The target was protein DsrB from Chimaeribacter.

Target sequence: MQVNDLVTVKTDGGPRREGVILAVEQFNEGVMYLVQLEDYPTGIWFFNEVDSLDGTFVEPRTPPSSS

Starting antibody Fv, numbered sequentially along its heavy (H:) and light (L:) chains: VH: QVQLVQSGAEVKKPGSSVKVSCKASGGTFRNYVVGWVRQAPGQGLEWVGSVFPLFGTTNYARKFQGRVTITADKSSNIAYMELTSLRFEDTAVYYCARDSIGAVDANGNIVGLYFKVWGQGTTVTVSS VL: QSALTQPPSASGSPGQSVTISCTGTYNDVGRLNYVSWYQQHAGKVPKLMIFEVSYRPSGVPDRFSGSKSGNTASLTVSGLQAEDEADYYCSSFDSSVSRLVFGGGTKLTVL

A model of the two together, with the target as the first chain:
Amino acid sequence: MQVNDLVTVKTDGGPRREGVILAVEQFNEGVMYLVQLEDYPTGIWFFNEVDSLDGTFVEPRTPPSSS
Amino acid sequence: QVQLVQSGAEVKKPGSSVKVSCKASGGTFRNYVVGWVRQAPGQGLEWVGSVFPLFGTTNYARKFQGRVTITADKSSNIAYMELTSLRFEDTAVYYCARDSIGAVDANGNIVGLYFKVWGQGTTVTVSS
Amino acid sequence: QSALTQPPSASGSPGQSVTISCTGTYNDVGRLNYVSWYQQHAGKVPKLMIFEVSYRPSGVPDRFSGSKSGNTASLTVSGLQAEDEADYYCSSFDSSVSRLVFGGGTKLTVL
Repeated sequence: MQVNDLVTVKTDGGPRREGVILAVEQFNEGVMYLVQLEDYPTGIWFFNEVDSLDGTFVEPRTPPSSS
Repeated sequence: QVQLVQSGAEVKKPGSSVKVSCKASGGTFRNYVVGWVRQAPGQGLEWVGSVFPLFGTTNYARKFQGRVTITADKSSNIAYMELTSLRFEDTAVYYCARDSIGAVDANGNIVGLYFKVWGQGTTVTVSS
Repeated sequence: QSALTQPPSASGSPGQSVTISCTGTYNDVGRLNYVSWYQQHAGKVPKLMIFEVSYRPSGVPDRFSGSKSGNTASLTVSGLQAEDEADYYCSSFDSSVSRLVFGGGTKLTVL
């Protein structure tokens, strides 16, 4: 995933939220993404930690289903 | 589910220090803000301070500035709160708590805190 | 550091609605959406009931609702039940000093 990619981010009890990647920071422990959200236009940092027990926080946005 | 397990009760003399630990199991701290909240007997909740382990960013309540140090060892999933120059009024239950996702802004500053996961509390008694 | 102002007590009869206020400043309640509410039964750890003004964590009944207007946030408990009797604390992030603040707490009594 890279800057300007459309993503969803995990929430703590709600549905995943849609956002746009503003920045990417690489670490040995995983990848941090600065994600623009509707109410956070300058972005919030999320961490996709390698082997996280909490799952994957930032995912590529799934294409709309045709139903 | 993530659980926060705190170190045991402490009895301390005035002027000494206490260091309380908080370990995450079934989850991690490194990408969550970890906060410390205390409650004196019969009193309300009082925020002591917080740390974001990955960036090492801390914020402390003004009342505790200069007496508290909050740290985290991101590799071991343990956070610590050390309070020095203890007074009788520091007698309280000290809770650790883990924030929700996304509490750190573009500049790495801790913003917007709410605590979903709480430790069991550590009673600290300051008496002579 | 500023404290948020809550009434020290509130009460209602079973089935009624009660609203608990939490008044702060522009920089902690008015400007940002970081108001939360915690329930604490005697001798228990606090439980998050509302976050980001109006969202409920999984497992919190929908009879708990939150809102804000200006610098005042509100927790409304509808359909009061005996188990709702507890202390309630609001909290908010004070952006002017980058610090969390709690309200003084409200003891809710179910009559």

All structures and binding effects here were computed rather than measured, and they may be mistaken.

The first mutant changed T to I at position H:28, in CDR-H1, and I to Q at H:101, in CDR-H3. Predicted binding improved. H:T28 had only grazed the target, whereas isoleucine packed against its E49. H:I101 had rested on the target's T11, F46 and F57; glutamine kept F57, packed on F47 and hydrogen-bonded to the F47 backbone, plausibly satisfying an exposed polar group on that strand. The pose shifted, and H:R30 moved its salt bridge from target E49 to E29. Both mutations went into the parent sequence.

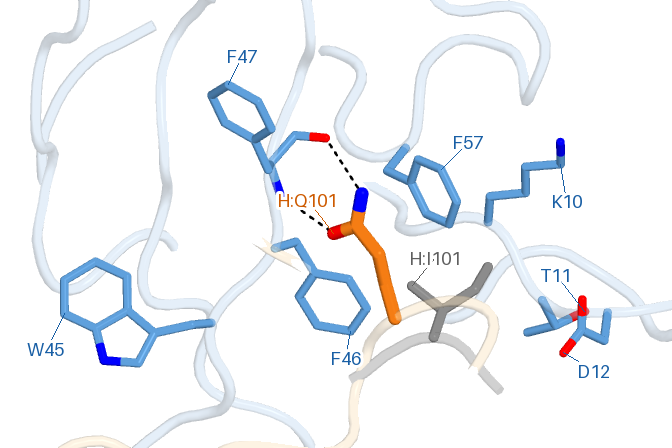
I to Q at H:101 beside target T11, F46, F47 and F57, with the old side chain gray, the new one orange and target residues blue. These views use one predicted model apiece and draw its polar contacts as dashes; the text counts only contacts that most of the models share.

Next came Q back to I at H:101, with Y to F at L:34 in CDR-L1. This mutant scored below the parent sequence. Isoleucine packed on target K10, T11, F46 and F57 but could not bond to the F47 backbone. Phenylalanine, lacking a hydroxyl, replaced a hydrogen bond to target Y40 with simple packing. Nonpolar contact apparently did not make up for these bonds, though either mutation could have been responsible.

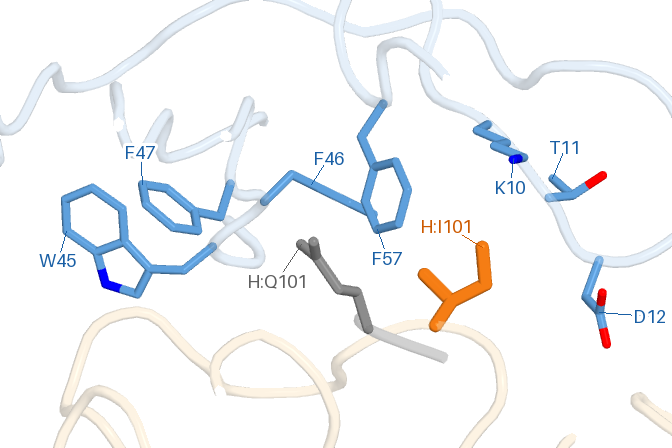
Q to I at H:101, with target K10, T11, F46, F47 and F57.

Changing F to M at H:52, in CDR-H2, and K to I at H:116, in CDR-H3, was disfavored by the calculation. H:F52 had only brushed target M32, and methionine found no lasting partner. H:K116 had both packed against target D12 and formed a salt bridge with it. Isoleucine kept only the packing, so the missing charge was the likelier cost.

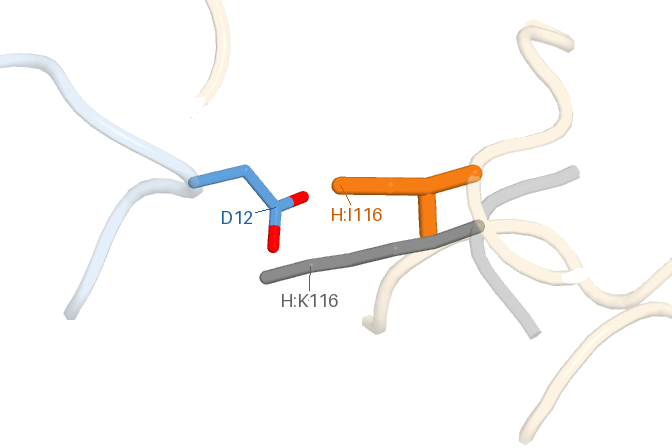
K to I at H:116, next to target D12.

With S to Y at H:100 and V to F at H:104, both in CDR-H3, predicted binding was greatly reduced. H:S100 had hydrogen-bonded to target D12, and H:V104 had paired backbone to backbone with target W45. The mutant could not be placed reliably, so its contacts were unknown. A ring may have been too bulky for the serine's space, but that was only a guess.

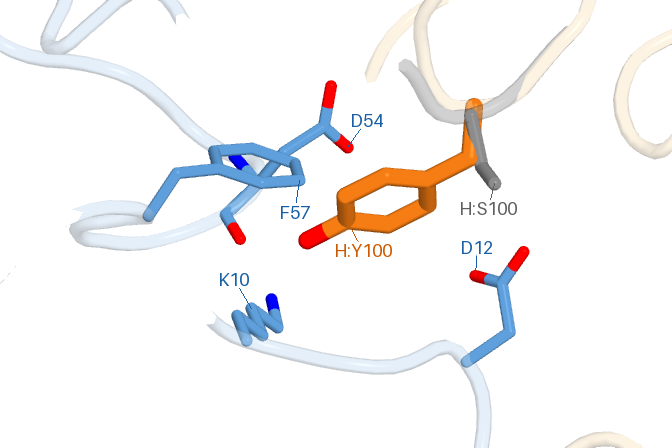
S to Y at H:100, laid onto the earlier design's pose, near target K10, D12, D54 and F57.

A mutant carrying F to I at H:55, in CDR-H2, and V to Y at H:104 was less likely to bind, by the model. Tyrosine preserved the backbone bond to target W45, so a ring could be accommodated at H:104. Isoleucine, however, lost the packing that H:F55 had made on W45, perhaps for lack of a broad aromatic face. Elsewhere, H:Y32 and H:R98 both let go of target D54.

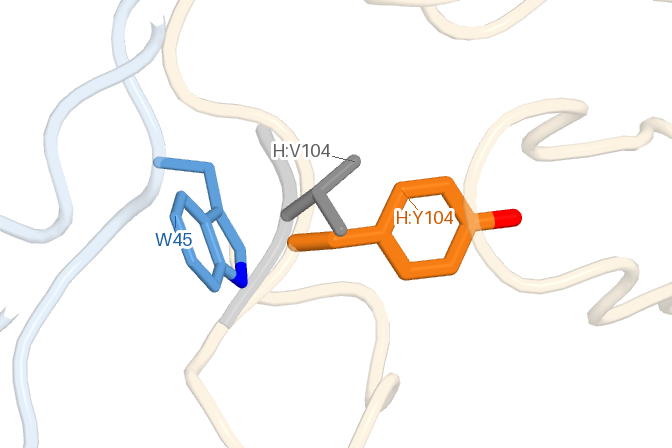
V to Y at H:104, alongside target W45.

The combination of K to F at H:116 and S to L at L:58, in CDR-L2, was expected to hurt badly. Like isoleucine before it, phenylalanine packed on target D12 without offering it a positive charge. L:58 remained marginal, with leucine just reaching target G13. The pose also shifted, and L:Y34 lost its hydrogen bond to target Y40.

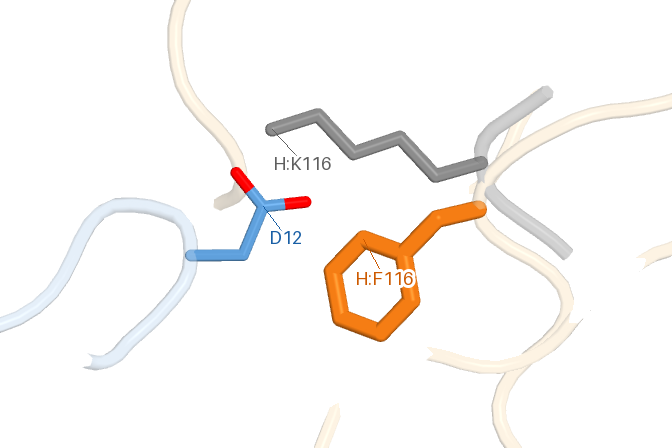
K to F at H:116, next to target D12.

Two CDR-H3 mutations followed, A to S at H:106 and Y to G at H:114, and the calculation strongly disfavored them. Serine kept the alanine's packing on target L34 and added T42, but the backbone pairing with G43 disappeared. Glycine removed a tyrosine that had packed on target D12 and hydrogen-bonded to it. It may also have loosened the loop, which would fit the shift in pose.

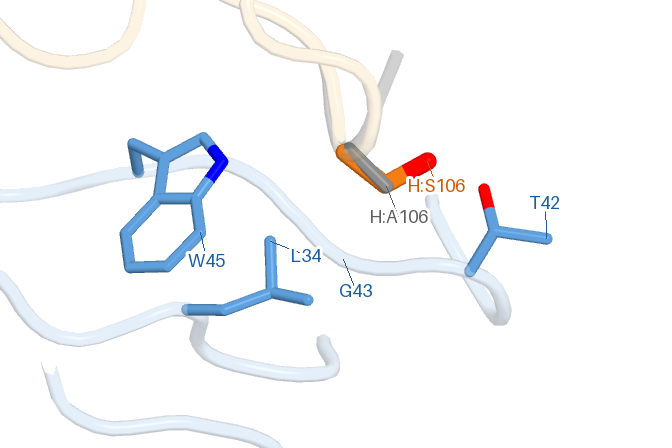
A to S at H:106, among target L34, T42, G43 and W45.

Replacing D with I at H:105, in CDR-H3, and F with P at framework position L:51 reduced predicted binding. Isoleucine packed on target W45, but the backbone hydrogen bond that H:D105 had made there was gone. Proline gave up the phenylalanine's contact with target D12 and may have distorted its own strand. In the shifted pose, H:Q101 also lost its bond to target F47, and H:R98 its salt bridge to D54.

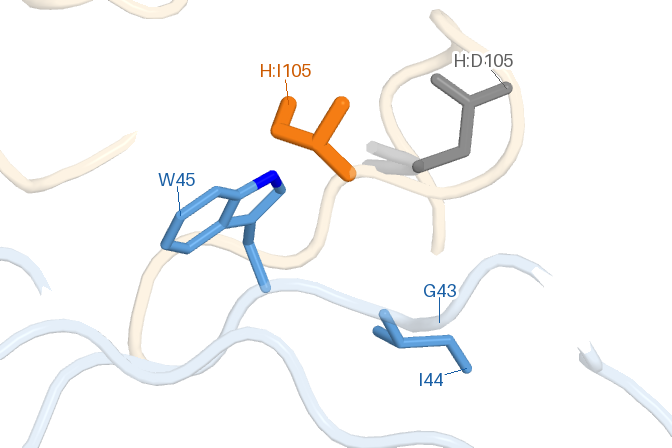
D to I at H:105, with target G43, I44 and W45.

The mutant with S to K at H:100 and Q to E at H:101 scored below the parent sequence. Although lysine complemented target D12 in charge, it hardly reached that residue, and the serine's hydrogen bond was lost. Glutamate still packed on target F57 but no longer engaged F47. It has glutamine's shape without the amide hydrogens, which probably explained the missing backbone bond.

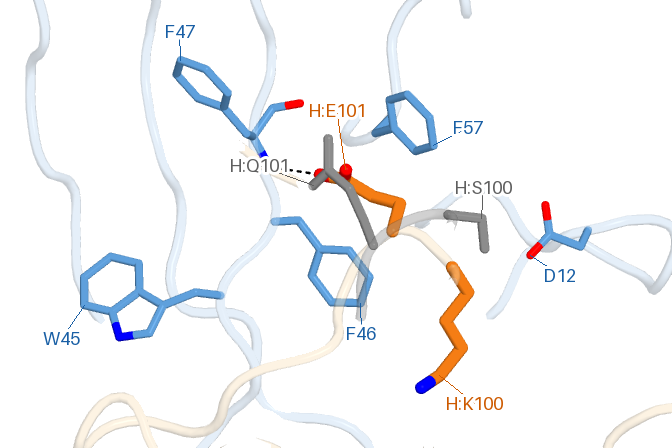
Q to E at H:101 and S to K at H:100, with target D12, F47 and F57.

Then came L to V at H:54, in CDR-H2, and K to R at H:116. This pair was expected to help. Valine stayed on target M32 while giving up the leucine's contact with F27. Arginine kept both the packing and the salt bridge at target D12, and H:S100 now packed there too. Arginine's flat, charged head may have suited the carboxylate better, although its effect was not isolated. Both mutations joined the parent sequence.

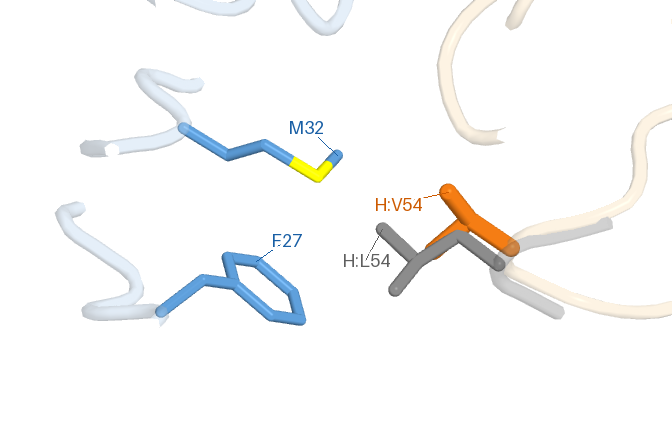
L to V at H:54, beside target F27 and M32.

Changing G to L at H:112, in CDR-H3, and V to L at L:97, in CDR-L3, left predicted binding essentially unchanged. Neither position held a steady contact with the target before or after, so the added bulk presumably had nothing to pack against. The parent sequence was kept.

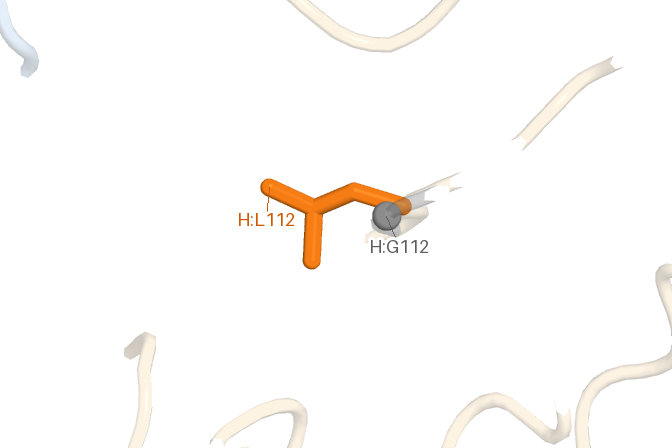
G to L at H:112, with no target residue close enough to draw.

The calculation favored the next mutant, A to S at H:103, in CDR-H3, with F to Y at L:93, in CDR-L3. The contacts did not explain why. Serine, like alanine, only skimmed target I44, and L:93 had no stable target partner with either ring. Elsewhere, H:N31 gained packing on target M32, while H:I28 stopped packing on E49 and L:Y34 lost its bond to Y40. This mutant became the parent sequence.

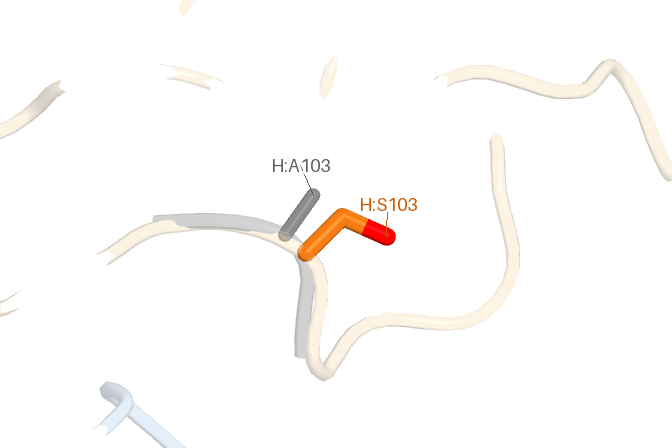
A to S at H:103, with no target residue near enough to be shown.

With Y to K at H:114 and R to N at H:116, the antibody was less likely to bind, by the model. Both original residues had held target D12, by a hydrogen bond and a salt bridge respectively. Lysine made no steady contact, and the short, neutral asparagine scarcely reached D12. Moving the positive charge along the loop thus seemed no substitute for having it at H:116.

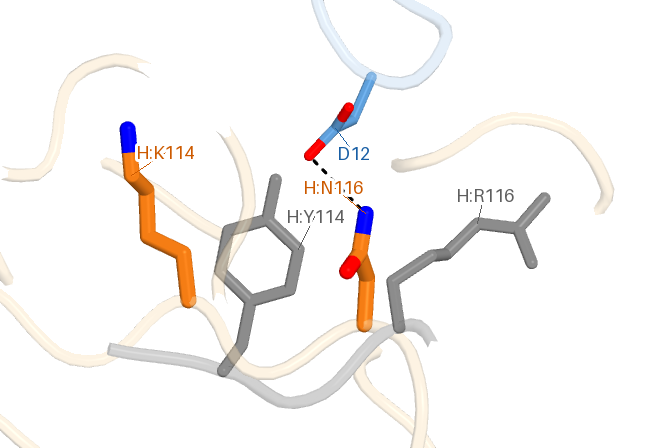
R to N at H:116 and Y to K at H:114, around target D12.

Predicted binding also fell with G to L at H:26, in CDR-H1, and R to H at H:98, in CDR-H3. Position H:26 merely traded a glancing contact with target L53 for one with E49. Histidine, shorter than arginine and mostly uncharged, lost the salt bridge to target D54, a plausible cause of the drop. H:V2 also came away from L53.

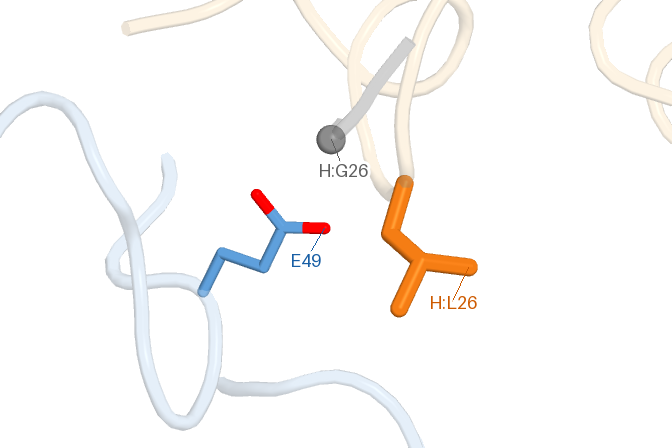
G to L at H:26 near target E49, with the old binder laid onto the new pose.

Two charge reversals, D to K at H:105 and R to E at H:116, scored far below the parent sequence. Glutamate lost the salt bridge to target D12, which would be expected to repel it. Lysine formed a new one with target E25, but without the backbone bond to W45 and in a different pose altogether, so it did not add to the existing interface.

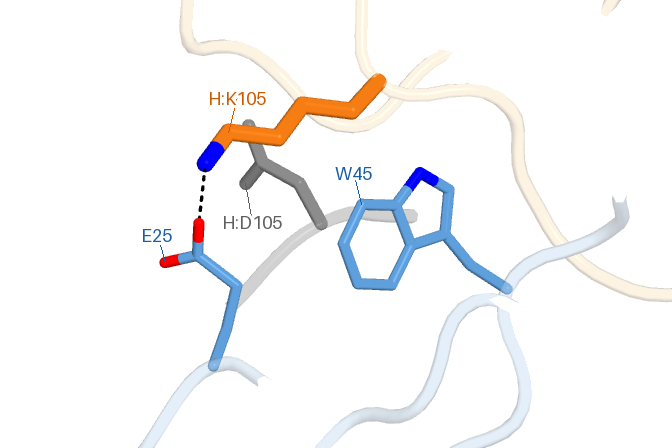
D to K at H:105, with target E25 and W45 and the old binder laid onto the new pose.

Within CDR-H1, G to P at H:27 and Y to G at H:32 were strongly disfavored by the calculation. Proline packed on target E49, which glycine had only grazed, but removing H:Y32 erased a hydrogen bond to target D54. H:I28 also lost its packing on target E29 and F47. Since proline restricts a backbone and glycine frees it, the loop may have been reshaped.

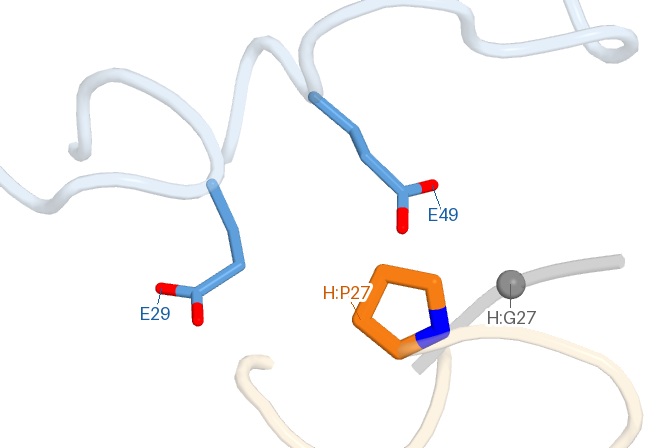
G to P at H:27, near target E29 and E49.

The best design overall was therefore the parent sequence carrying H:I28, H:V54, H:Q101, H:S103, H:R116 and L:Y93. Its predicted binding was far better than that of the starting antibody, with moderate confidence in the modelled interface.

Its sequence was: VH: QVQLVQSGAEVKKPGSSVKVSCKASGGIFRNYVVGWVRQAPGQGLEWVGSVFPVFGTTNYARKFQGRVTITADKSSNIAYMELTSLRFEDTAVYYCARDSQGSVDANGNIVGLYFRVWGQGTTVTVSS VL: QSALTQPPSASGSPGQSVTISCTGTYNDVGRLNYVSWYQQHAGKVPKLMIFEVSYRPSGVPDRFSGSKSGNTASLTVSGLQAEDEADYYCSSYDSSVSRLVFGGGTKLTVL

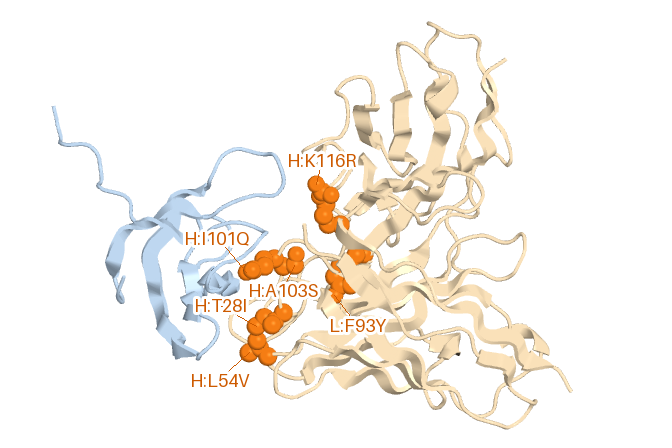
The whole final complex, with the target pale blue, the binder pale orange and side chains that differ from the start as orange spheres.

Taken together, the predictions favored a binder that held the target's acidic loop residues and the strand between G43 and E49. Target D12 was best served by a positive side chain at H:116, a small hydroxyl at H:100, tyrosine at H:114 and aromatic packing from L:F51. Target D54 was paired with the positive H:R98 and the hydroxyl of H:Y32. Along the strand, the calculation favored backbone hydrogen bonds from H:V104, H:D105 and H:A106, and a neutral amide at H:101 to bond with F47. Nonpolar packing came from H:I28 on target F47, H:V54 on M32 and H:F55 on W45, while H:R30 and H:N31 covered the same patch and added polar contacts.

The predictions argued against neutral or acidic residues at H:116, stripping the partners from D12 or D54, trading the strand's hydrogen bonds for nonpolar contact, and replacing contacting tyrosines with glycine. Because every mutant carried two mutations, these preferences remained inferences, and those seen repeatedly, at H:116 and H:101, had the firmest support.